# Mutating an antibody Fv against an archaeal transcription elongation factor

The target, an archaeal transcription elongation factor (possibly one domain of it): MGRKRRKIIKRTPRPFPKVFSCPLCGATAVRVVHEKKSETATVTCGNCNASAEIPWYPAYSEVDVYTKWYDIVTRGEKPVEAGQG

The starting Fv, with each chain numbered sequentially: VH: DVQLQESGPSLVKPSQTLSLTCSVTGDSVSKGLWSWIRKFPGNRLEYMGYVLYYGSAKYNPSLKSRISITRDTSKNQYYLDLNSVTTEDTATYYCANGALAYWGQGTLVTVSA VL: DIVLTQSPATLSVTPGNSVSLSCRASQSVDQFLHWYQQKSHESPRLLIKYASELESGIPSRFRGRGRGTRFRLSINSVETEDFGMYFCQQSFLSPTTFGGGTKLEIK

The predicted pose of the binder on its target:
């Protein structure tokens, strides 16, 4: 995101996709994509190509998914991967 | 000055396991993530998967359960195993870092009876 | 999977002329589209990151543009060392995918 200072007083504008910092490569290139009614969201780093599917629950936001993924990869735990062998 | 180099057999028989090694210098396989890519005859590139620094891996679903990517931090190497190969697995195999900015030279593996 | 379609498949050019190569994605990849060059018997070489960011050490005659589903790689004043294959790659969704390539050849 090119904006540095957050303006907070108005109604929330349509959000740009948030881009988060990647703990694996350091680039600000991580995105969270959740398609309607999916039980998971996909976290993808656009720099190093790291990717995982993270469970999505009601009331979750992209930040919640990113935080869970961040904790998994920085603590060295294996992420939960749906549908893979 | 990251360098990657593939090694392994250039000829594998159908139904066997293709096993390759990537040797990494100038960086550590105990950081980040490390990838395998292959290029088929006809210039089609396929991303095969990666292994994370702590040993967890993620694979292209197109390879299903045939693929395994592992690493050995004491040797600073990571590995590709592709089971039950057919002639359709004939390709040049590359190792690369996660960002696909540093690539090995590639090794041609031919699957032939 | 996100399909990347490159066109043309082959582009013939006289050195000194300029060219433009296209990459179209089957769905939006936002800015997460990268360009590679691969010469005969060499490994792919990263040219452009994030649609338009020139990789360190790449000549400024290479330029990338686009966002979403349509992307272009331009080469101003093609040099003899530029002939070879060009691939686009998306890092928007797993699995990362590559385009089918454009062969740039001498006319």
């Amino acid at each position: 995101m090119g904006r540095k200072r957050r303006k907070i007083i108005k109604r929330t504008p349509r959000p740009f996709p948030k881009v988060f910092s990647c703990p694996l490569c350091g680039a600000t290139a991580v995105r969270v994509v959740h398609e309607k009614k999916s039980e998971t969201a996909t976290v993808t780093c656009g720099n190093c190509n790291a990717s995982a599917e993270i469970p999505w629950y009601p009331a979750y936001s992209e930040v919640d998914v990113y935080t869970k993924w961040y904790d998994i990869v920085t603590r060295g735990e294996k992420p939960v991967e749906a549908g893979q062998g | 000055d990251v360098q990657l180099q593939e090694s392994g057999p250039s000829l594998v028989k159908p139904s066997q396991t293709l096993s390759l090694t990537c040797s990494v210098t100038g960086d550590s396989v105990s950081k980040g993530l490390w990838s395998w890519i292959r290029k088929f005859p006809g210039n089609r590139l396929e991303y095969m998967g990666y292994v994370l620094y702590y040993g967890s891996a993620k694979y292209n679903p197109s390879l299903k359960s045939r693929i395994s990517i592992t690493r050995d931090t004491s040797k600073n190497q990571y590995y590709l195993d592709l089971n039950s190969v057919t002639t359709e697995d004939t390709a040049t195999y590359y190792c690369a870092n996660g960002a696909l900015a540093y690539w090995g030279q590639g090794t041609l593996v031919t699957v032939s009876a | 999977d996100i399909v990347l379609t490159q066109s043309p498949a082959t582009l013939s050019v006289t050195p000194g002329n300029s060219v433009s190569l296209s990459c179209r994605a089957s769905q939006s990849v936002d800015q997460f589209l990268h360009w590679y060059q691969q010469k005969s018997h060499e490994s792919p070489r990263l040219l452009i990151k994030y649609a338009s960011e020139l990789e360190s050490g790449i000549p400024s005659r290479f330029r990338g543009r686009g966002r979403g589903t349509r992307f272009r790689l331009s080469i101003n004043s093609v040099e003899t060392e530029d002939f070879g294959m060009y691939f686009c790659q998306q890092s928007f969704l797993s699995p990362t995918t590559f385009g089918g390539g454009t062969k740039l050849e001498i006319k």

The site centres on the target's Gly46–Asn49 loop, its neighbouring strands, the loop bearing Leu24 and the helix around Val73. Nothing here has been assayed: all structures and binding effects are model predictions. Each candidate is built on and compared with the template, the best design so far.

## VH leucine 33 to alanine, VL serine 52 to aspartate

Does this pair improve predicted binding? No, it makes it much worse, and the template stays.

VH Leu33, in CDR-H1, rests against target Cys48 and Ala50, while VL Ser52 has no stable contact. The candidate cannot be placed reliably. Lost hydrophobic packing is a plausible cause, but neither mutation is isolated.

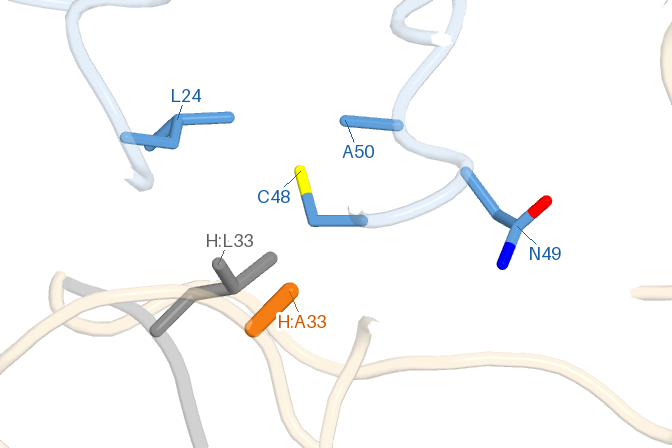
VH leucine 33 to alanine beside target Leu24, Cys48 and Ala50, with the old side chain gray, the new one orange and target residues blue. In every panel, a dashed line is a polar contact in that particular model; the text counts only contacts that most of the models share.

## VH tyrosine 53 to tryptophan

Is it true that this leaves predicted binding unaffected? No, it rises, and the candidate becomes the template.

In CDR-H2, tryptophan gives up tyrosine's packing against target Leu24 but keeps a hydrogen bond to the target's Val73 backbone. VL Lys49 gains one to target Asn47. The larger ring may suit the end of the helix better.

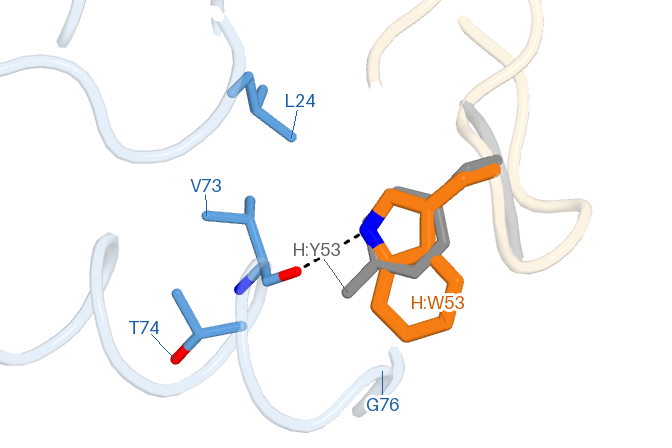
VH tyrosine 53 to tryptophan beside target Leu24 and Val73.

## VH tyrosine 54 to threonine

Does this leave predicted binding intact? No, it impairs it badly.

Tyrosine lies against target Val73 and Gly76, whereas threonine only grazes Gly76, probably being too short to cover the patch. A new salt bridge from VH Lys58 to target Glu53 does not compensate.

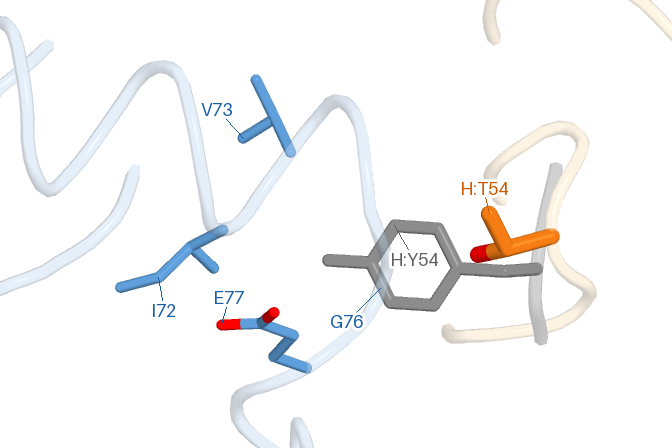
VH tyrosine 54 to threonine beside target Val73 and Gly76.

## VH glycine 32 to glutamate, VH tyrosine 54 to serine

Is this a stronger or weaker predicted binder than the template? A far weaker one.

VH Glu32 loses glycine's faint contact with target Leu24, and VH Ser54 merely brushes target Gly76. The hydrogen bonds from VH Trp53 and Lys58 to the target backbone disappear. Losing the ring probably hurts again, though glutamate may share the blame.

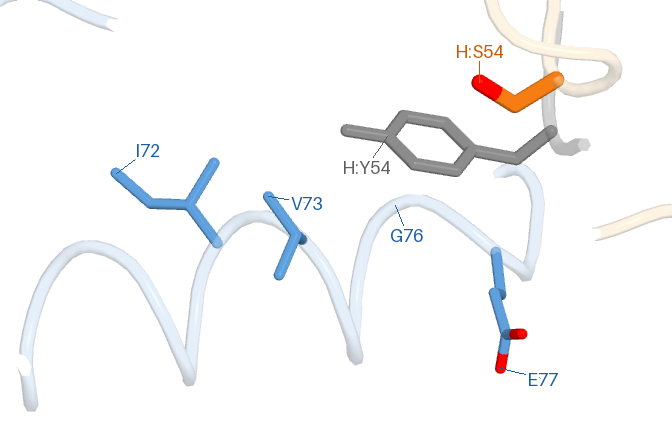
VH tyrosine 54 to serine beside target Val73 and Gly76.

## VH tyrosine 54 to lysine

Does this make the Fv stick better in the model? No, much worse.

Lysine finds no lasting contact, the pose shifts, and hydrogen bonds to target Val73, Asn47 and Arg31 are lost. A flexible, charged chain seems a poor substitute for a flat ring on this nonpolar patch.

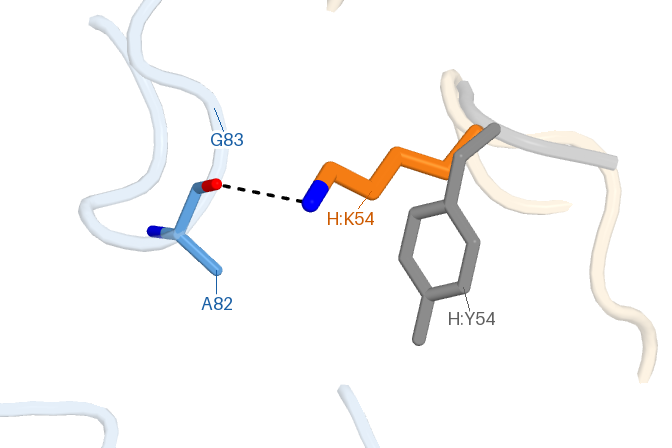
VH tyrosine 54 to lysine near target Ala82 and Gly83, with the old binder laid onto the new pose.

## VL serine 91 to arginine

Is predicted binding unaffected by this mutation? No, it drops sharply.

This CDR-L3 serine touches target Gly46 and hydrogen-bonds to its backbone. With arginine, no dependable pose emerges, suggesting too little room against the loop.

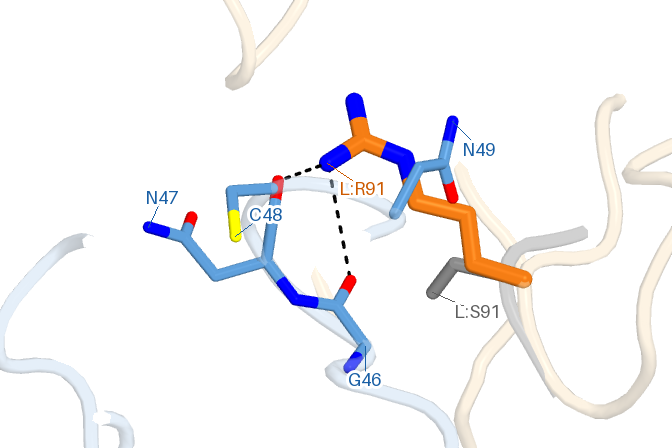
VL serine 91 to arginine beside target Gly46 to Asn49.

## VH leucine 33 to phenylalanine

Does predicted binding survive this mutation? No, it is severely impaired.

Leucine's fit against target Cys48 and Ala50 gives way to an uncertain pose. Phenylalanine is also hydrophobic, so size and shape probably matter here, which would also fit the alanine candidate.

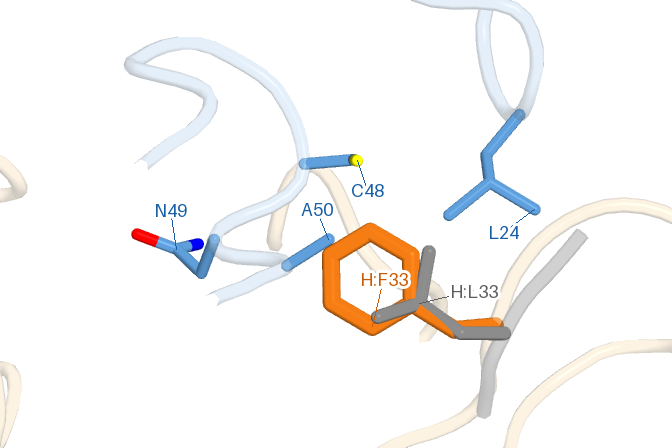
VH leucine 33 to phenylalanine, laid onto the template's pose beside target Cys48 and Ala50.

## VL serine 52 to aspartate, VL phenylalanine 92 to tyrosine

Which better describes the prediction, stronger binding or weaker? Much weaker.

VL Asp52 stays out of contact, and VL Tyr92 keeps phenylalanine's packing and backbone hydrogen bond with target Arg31. Hydrogen bonds to target Val73, Ser51 and Asn47 vanish elsewhere. The local contacts do not explain this, and neither mutation can be singled out.

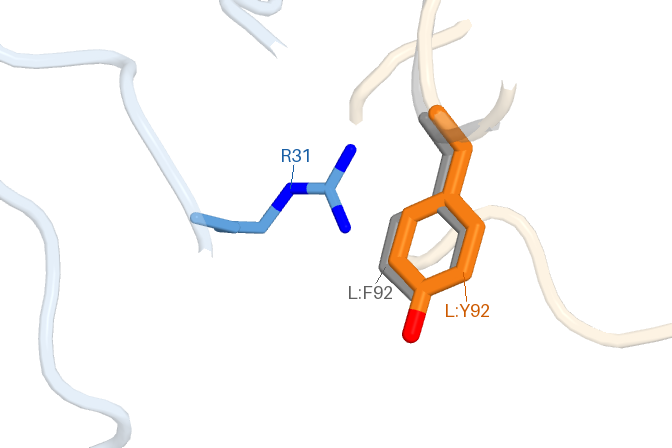
VL phenylalanine 92 to tyrosine beside target Arg31.

## VL phenylalanine 32 to proline

Does this improve computed binding? No, it worsens it greatly.

In CDR-L1, phenylalanine spans target Arg31 and Gly46, but proline reaches only Arg31. VL Asp30 gains a salt bridge to that arginine, while VH Trp53 and Tyr54 lose their hold on target Val73. The broad ring may help set the whole Fv's orientation.

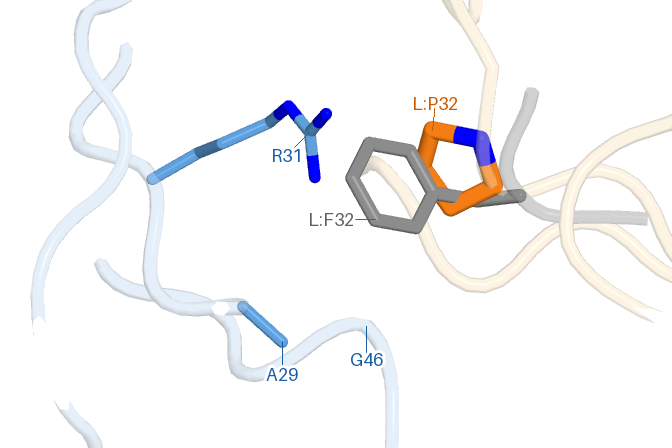
VL phenylalanine 32 to proline beside target Ala29, Arg31 and Gly46.

## VL glutamine 31 to lysine, VL serine 91 to glycine

Is it true that this pair leaves predicted binding unchanged? No, it rises, and both mutations enter the template.

VL position 31 has no stable contact before or after. VL Gly91 loses serine's hydrogen bond and only skims the target around Gly46. However, VH Leu33 now meets target Leu24, and VL Phe32 and Tyr50 meet target Ala29. Removing a side chain may let the Fv settle closer, though the credit belongs to the pair.

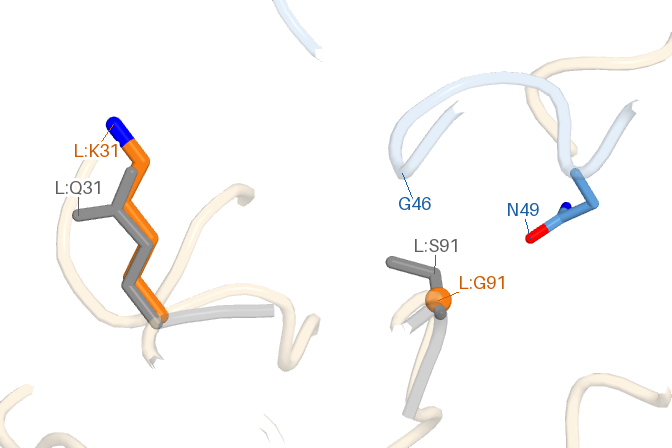
VL serine 91 to glycine and VL glutamine 31 to lysine, with target Gly46 and Asn49.

## VH serine 56 to threonine

Does this leave predicted binding intact? Yes, essentially untouched, and the template stays.

Threonine's extra methyl group firms up a glancing contact with target Pro79, and VL Tyr50 gains a hydrogen bond to target Asn47. These additions apparently count for little.

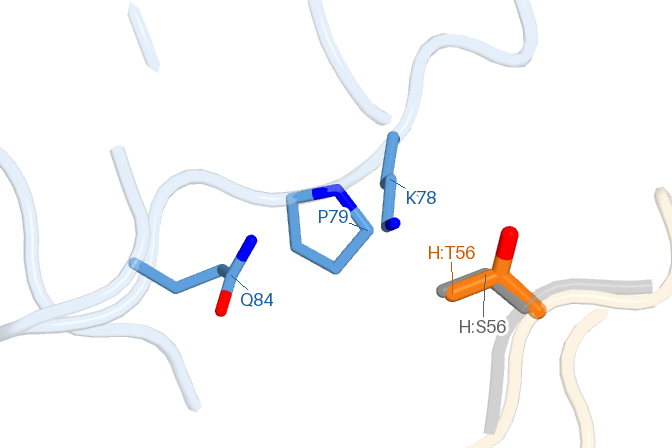
VH serine 56 to threonine beside target Lys78, Pro79 and Gln84.

## VL tyrosine 50 to serine

Is this predicted to bind more strongly or more weakly? Neither; it is about equivalent, so tyrosine stays.

This CDR-L2 position loses its packing against target Ala29, and VL Lys49 loses its hydrogen bond to the target's Asn47 backbone. Both contacts seem dispensable here.

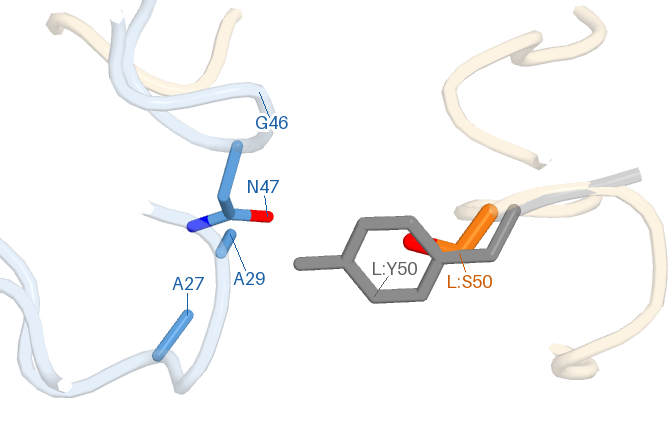
VL tyrosine 50 to serine beside target Ala29 and Asn47.

## VH leucine 100 to aspartate, VL glycine 91 to asparagine

Does this pair tighten modelled binding? No, it weakens it greatly.

VH Leu100, in CDR-H3, and VL Gly91 both lightly touch target Asn49, and the candidate has no reliable pose. Burying a charge or crowding the loop could each be responsible.

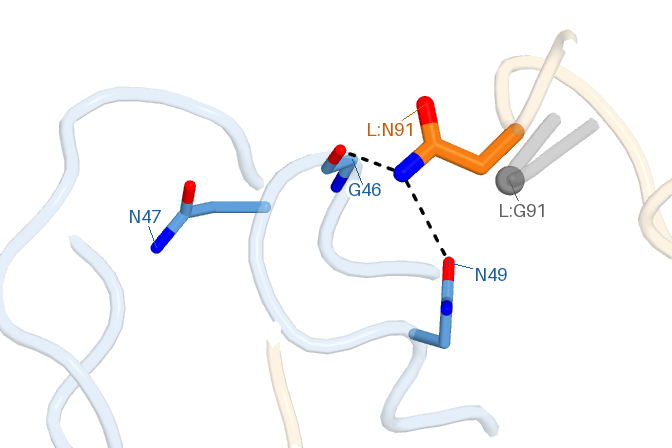
VL glycine 91 to asparagine beside target Gly46, Asn47 and Asn49.

## VH serine 56 to lysine, VL phenylalanine 32 to arginine

Is predicted binding indifferent to this pair? No, it falls steeply.

VH Ser56 hardly touches target Pro79, whereas VL Phe32 covers target Ala29, Arg31 and Gly46. The candidate cannot be positioned with confidence. Losing the ring and placing a positive charge near target Arg31 are likely causes, but the lysine is not cleared.

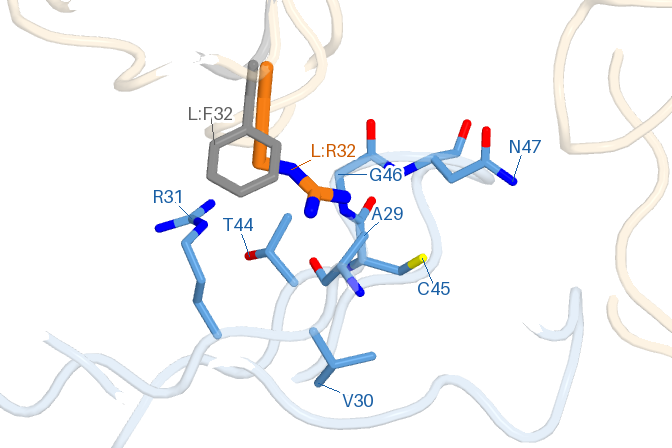
VL phenylalanine 32 to arginine, laid onto the template's pose beside target Ala29, Arg31 and Gly46.

## VH tyrosine 54 to phenylalanine

Does this preserve predicted binding? Yes, and improves it, making this candidate the template.

In the outgoing template, tyrosine also touches target Glu77 and hydrogen-bonds to its backbone. Phenylalanine drops those contacts but stays against target Val73 and Gly76. Alongside threonine, serine and lysine, this suggests that the ring matters and the hydroxyl is unnecessary.

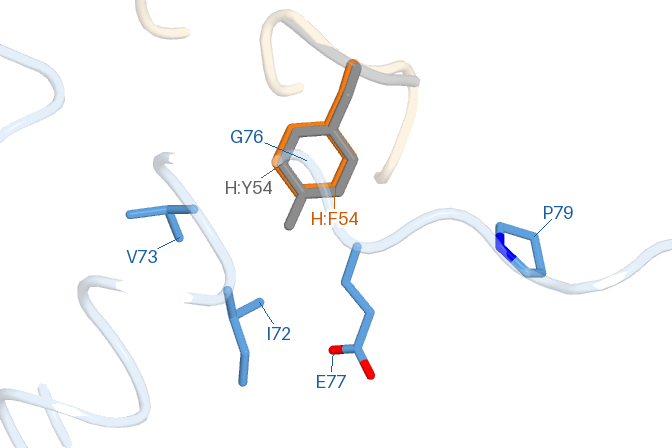
VH tyrosine 54 to phenylalanine beside target Val73, Gly76 and Glu77.

## VH leucine 52 to phenylalanine

Is this a stronger or a weaker binder in the model? A much weaker one.

In CDR-H2, leucine meets target Leu24, and phenylalanine adds target Ala50 and Val73. The contacts do not account for the drop, although the ring may crowd its neighbours.

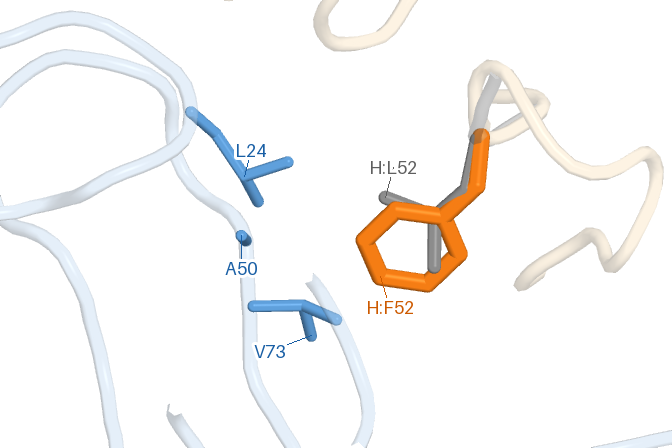
VH leucine 52 to phenylalanine beside target Leu24, Ala50 and Val73.

## The best design

The best design carries VH Trp53 and Phe54 with VL Lys31 and Gly91. It has a confidently modelled interface and is predicted to bind far better than the starting Fv.

Its sequence: VH: DVQLQESGPSLVKPSQTLSLTCSVTGDSVSKGLWSWIRKFPGNRLEYMGYVLWFGSAKYNPSLKSRISITRDTSKNQYYLDLNSVTTEDTATYYCANGALAYWGQGTLVTVSA VL: DIVLTQSPATLSVTPGNSVSLSCRASQSVDKFLHWYQQKSHESPRLLIKYASELESGIPSRFRGRGRGTRFRLSINSVETEDFGMYFCQQGFLSPTTFGGGTKLEIK

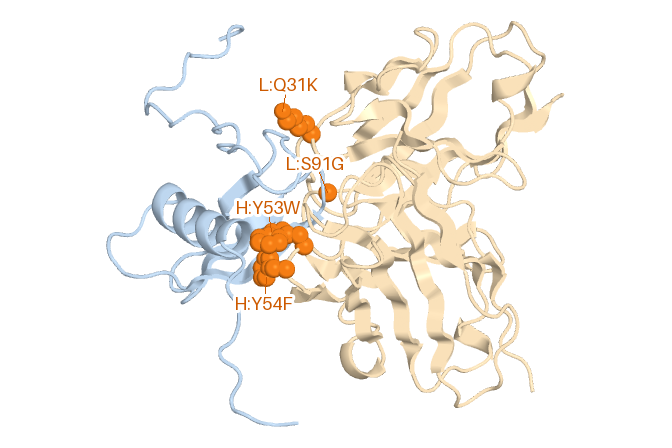
The final complex, with the target pale blue, the binder pale orange and side chains that differ from the start as orange spheres.

## What this target wants

The predictions favor aromatic rings at the end of the target helix: VH Trp53 along target Val73 to Gly76, and VH Phe54 against target Val73 and Gly76. They favor leucine at VH 33 and 52, beside target Leu24, and phenylalanine at VL 32, across target Ala29, Arg31 and Gly46.

Against the target's Gly46–Asn49 loop, they favor a very small residue at VL 91, with glycine doing best when paired with VL Lys31. Polar partners complete the modelled interface: VL His34, Lys49 and Gln89 hydrogen-bond to that loop, VH Tyr50 and Lys58 to target Ser51, and the VL Phe92 backbone to target Arg31.

Threonine at VH 56 and serine at VL 50 appear tolerated. The predictions argue against small or charged residues at VH 54, phenylalanine at VH 33 or 52, bulk at VL 91 and removing the aromatic ring at VL 32.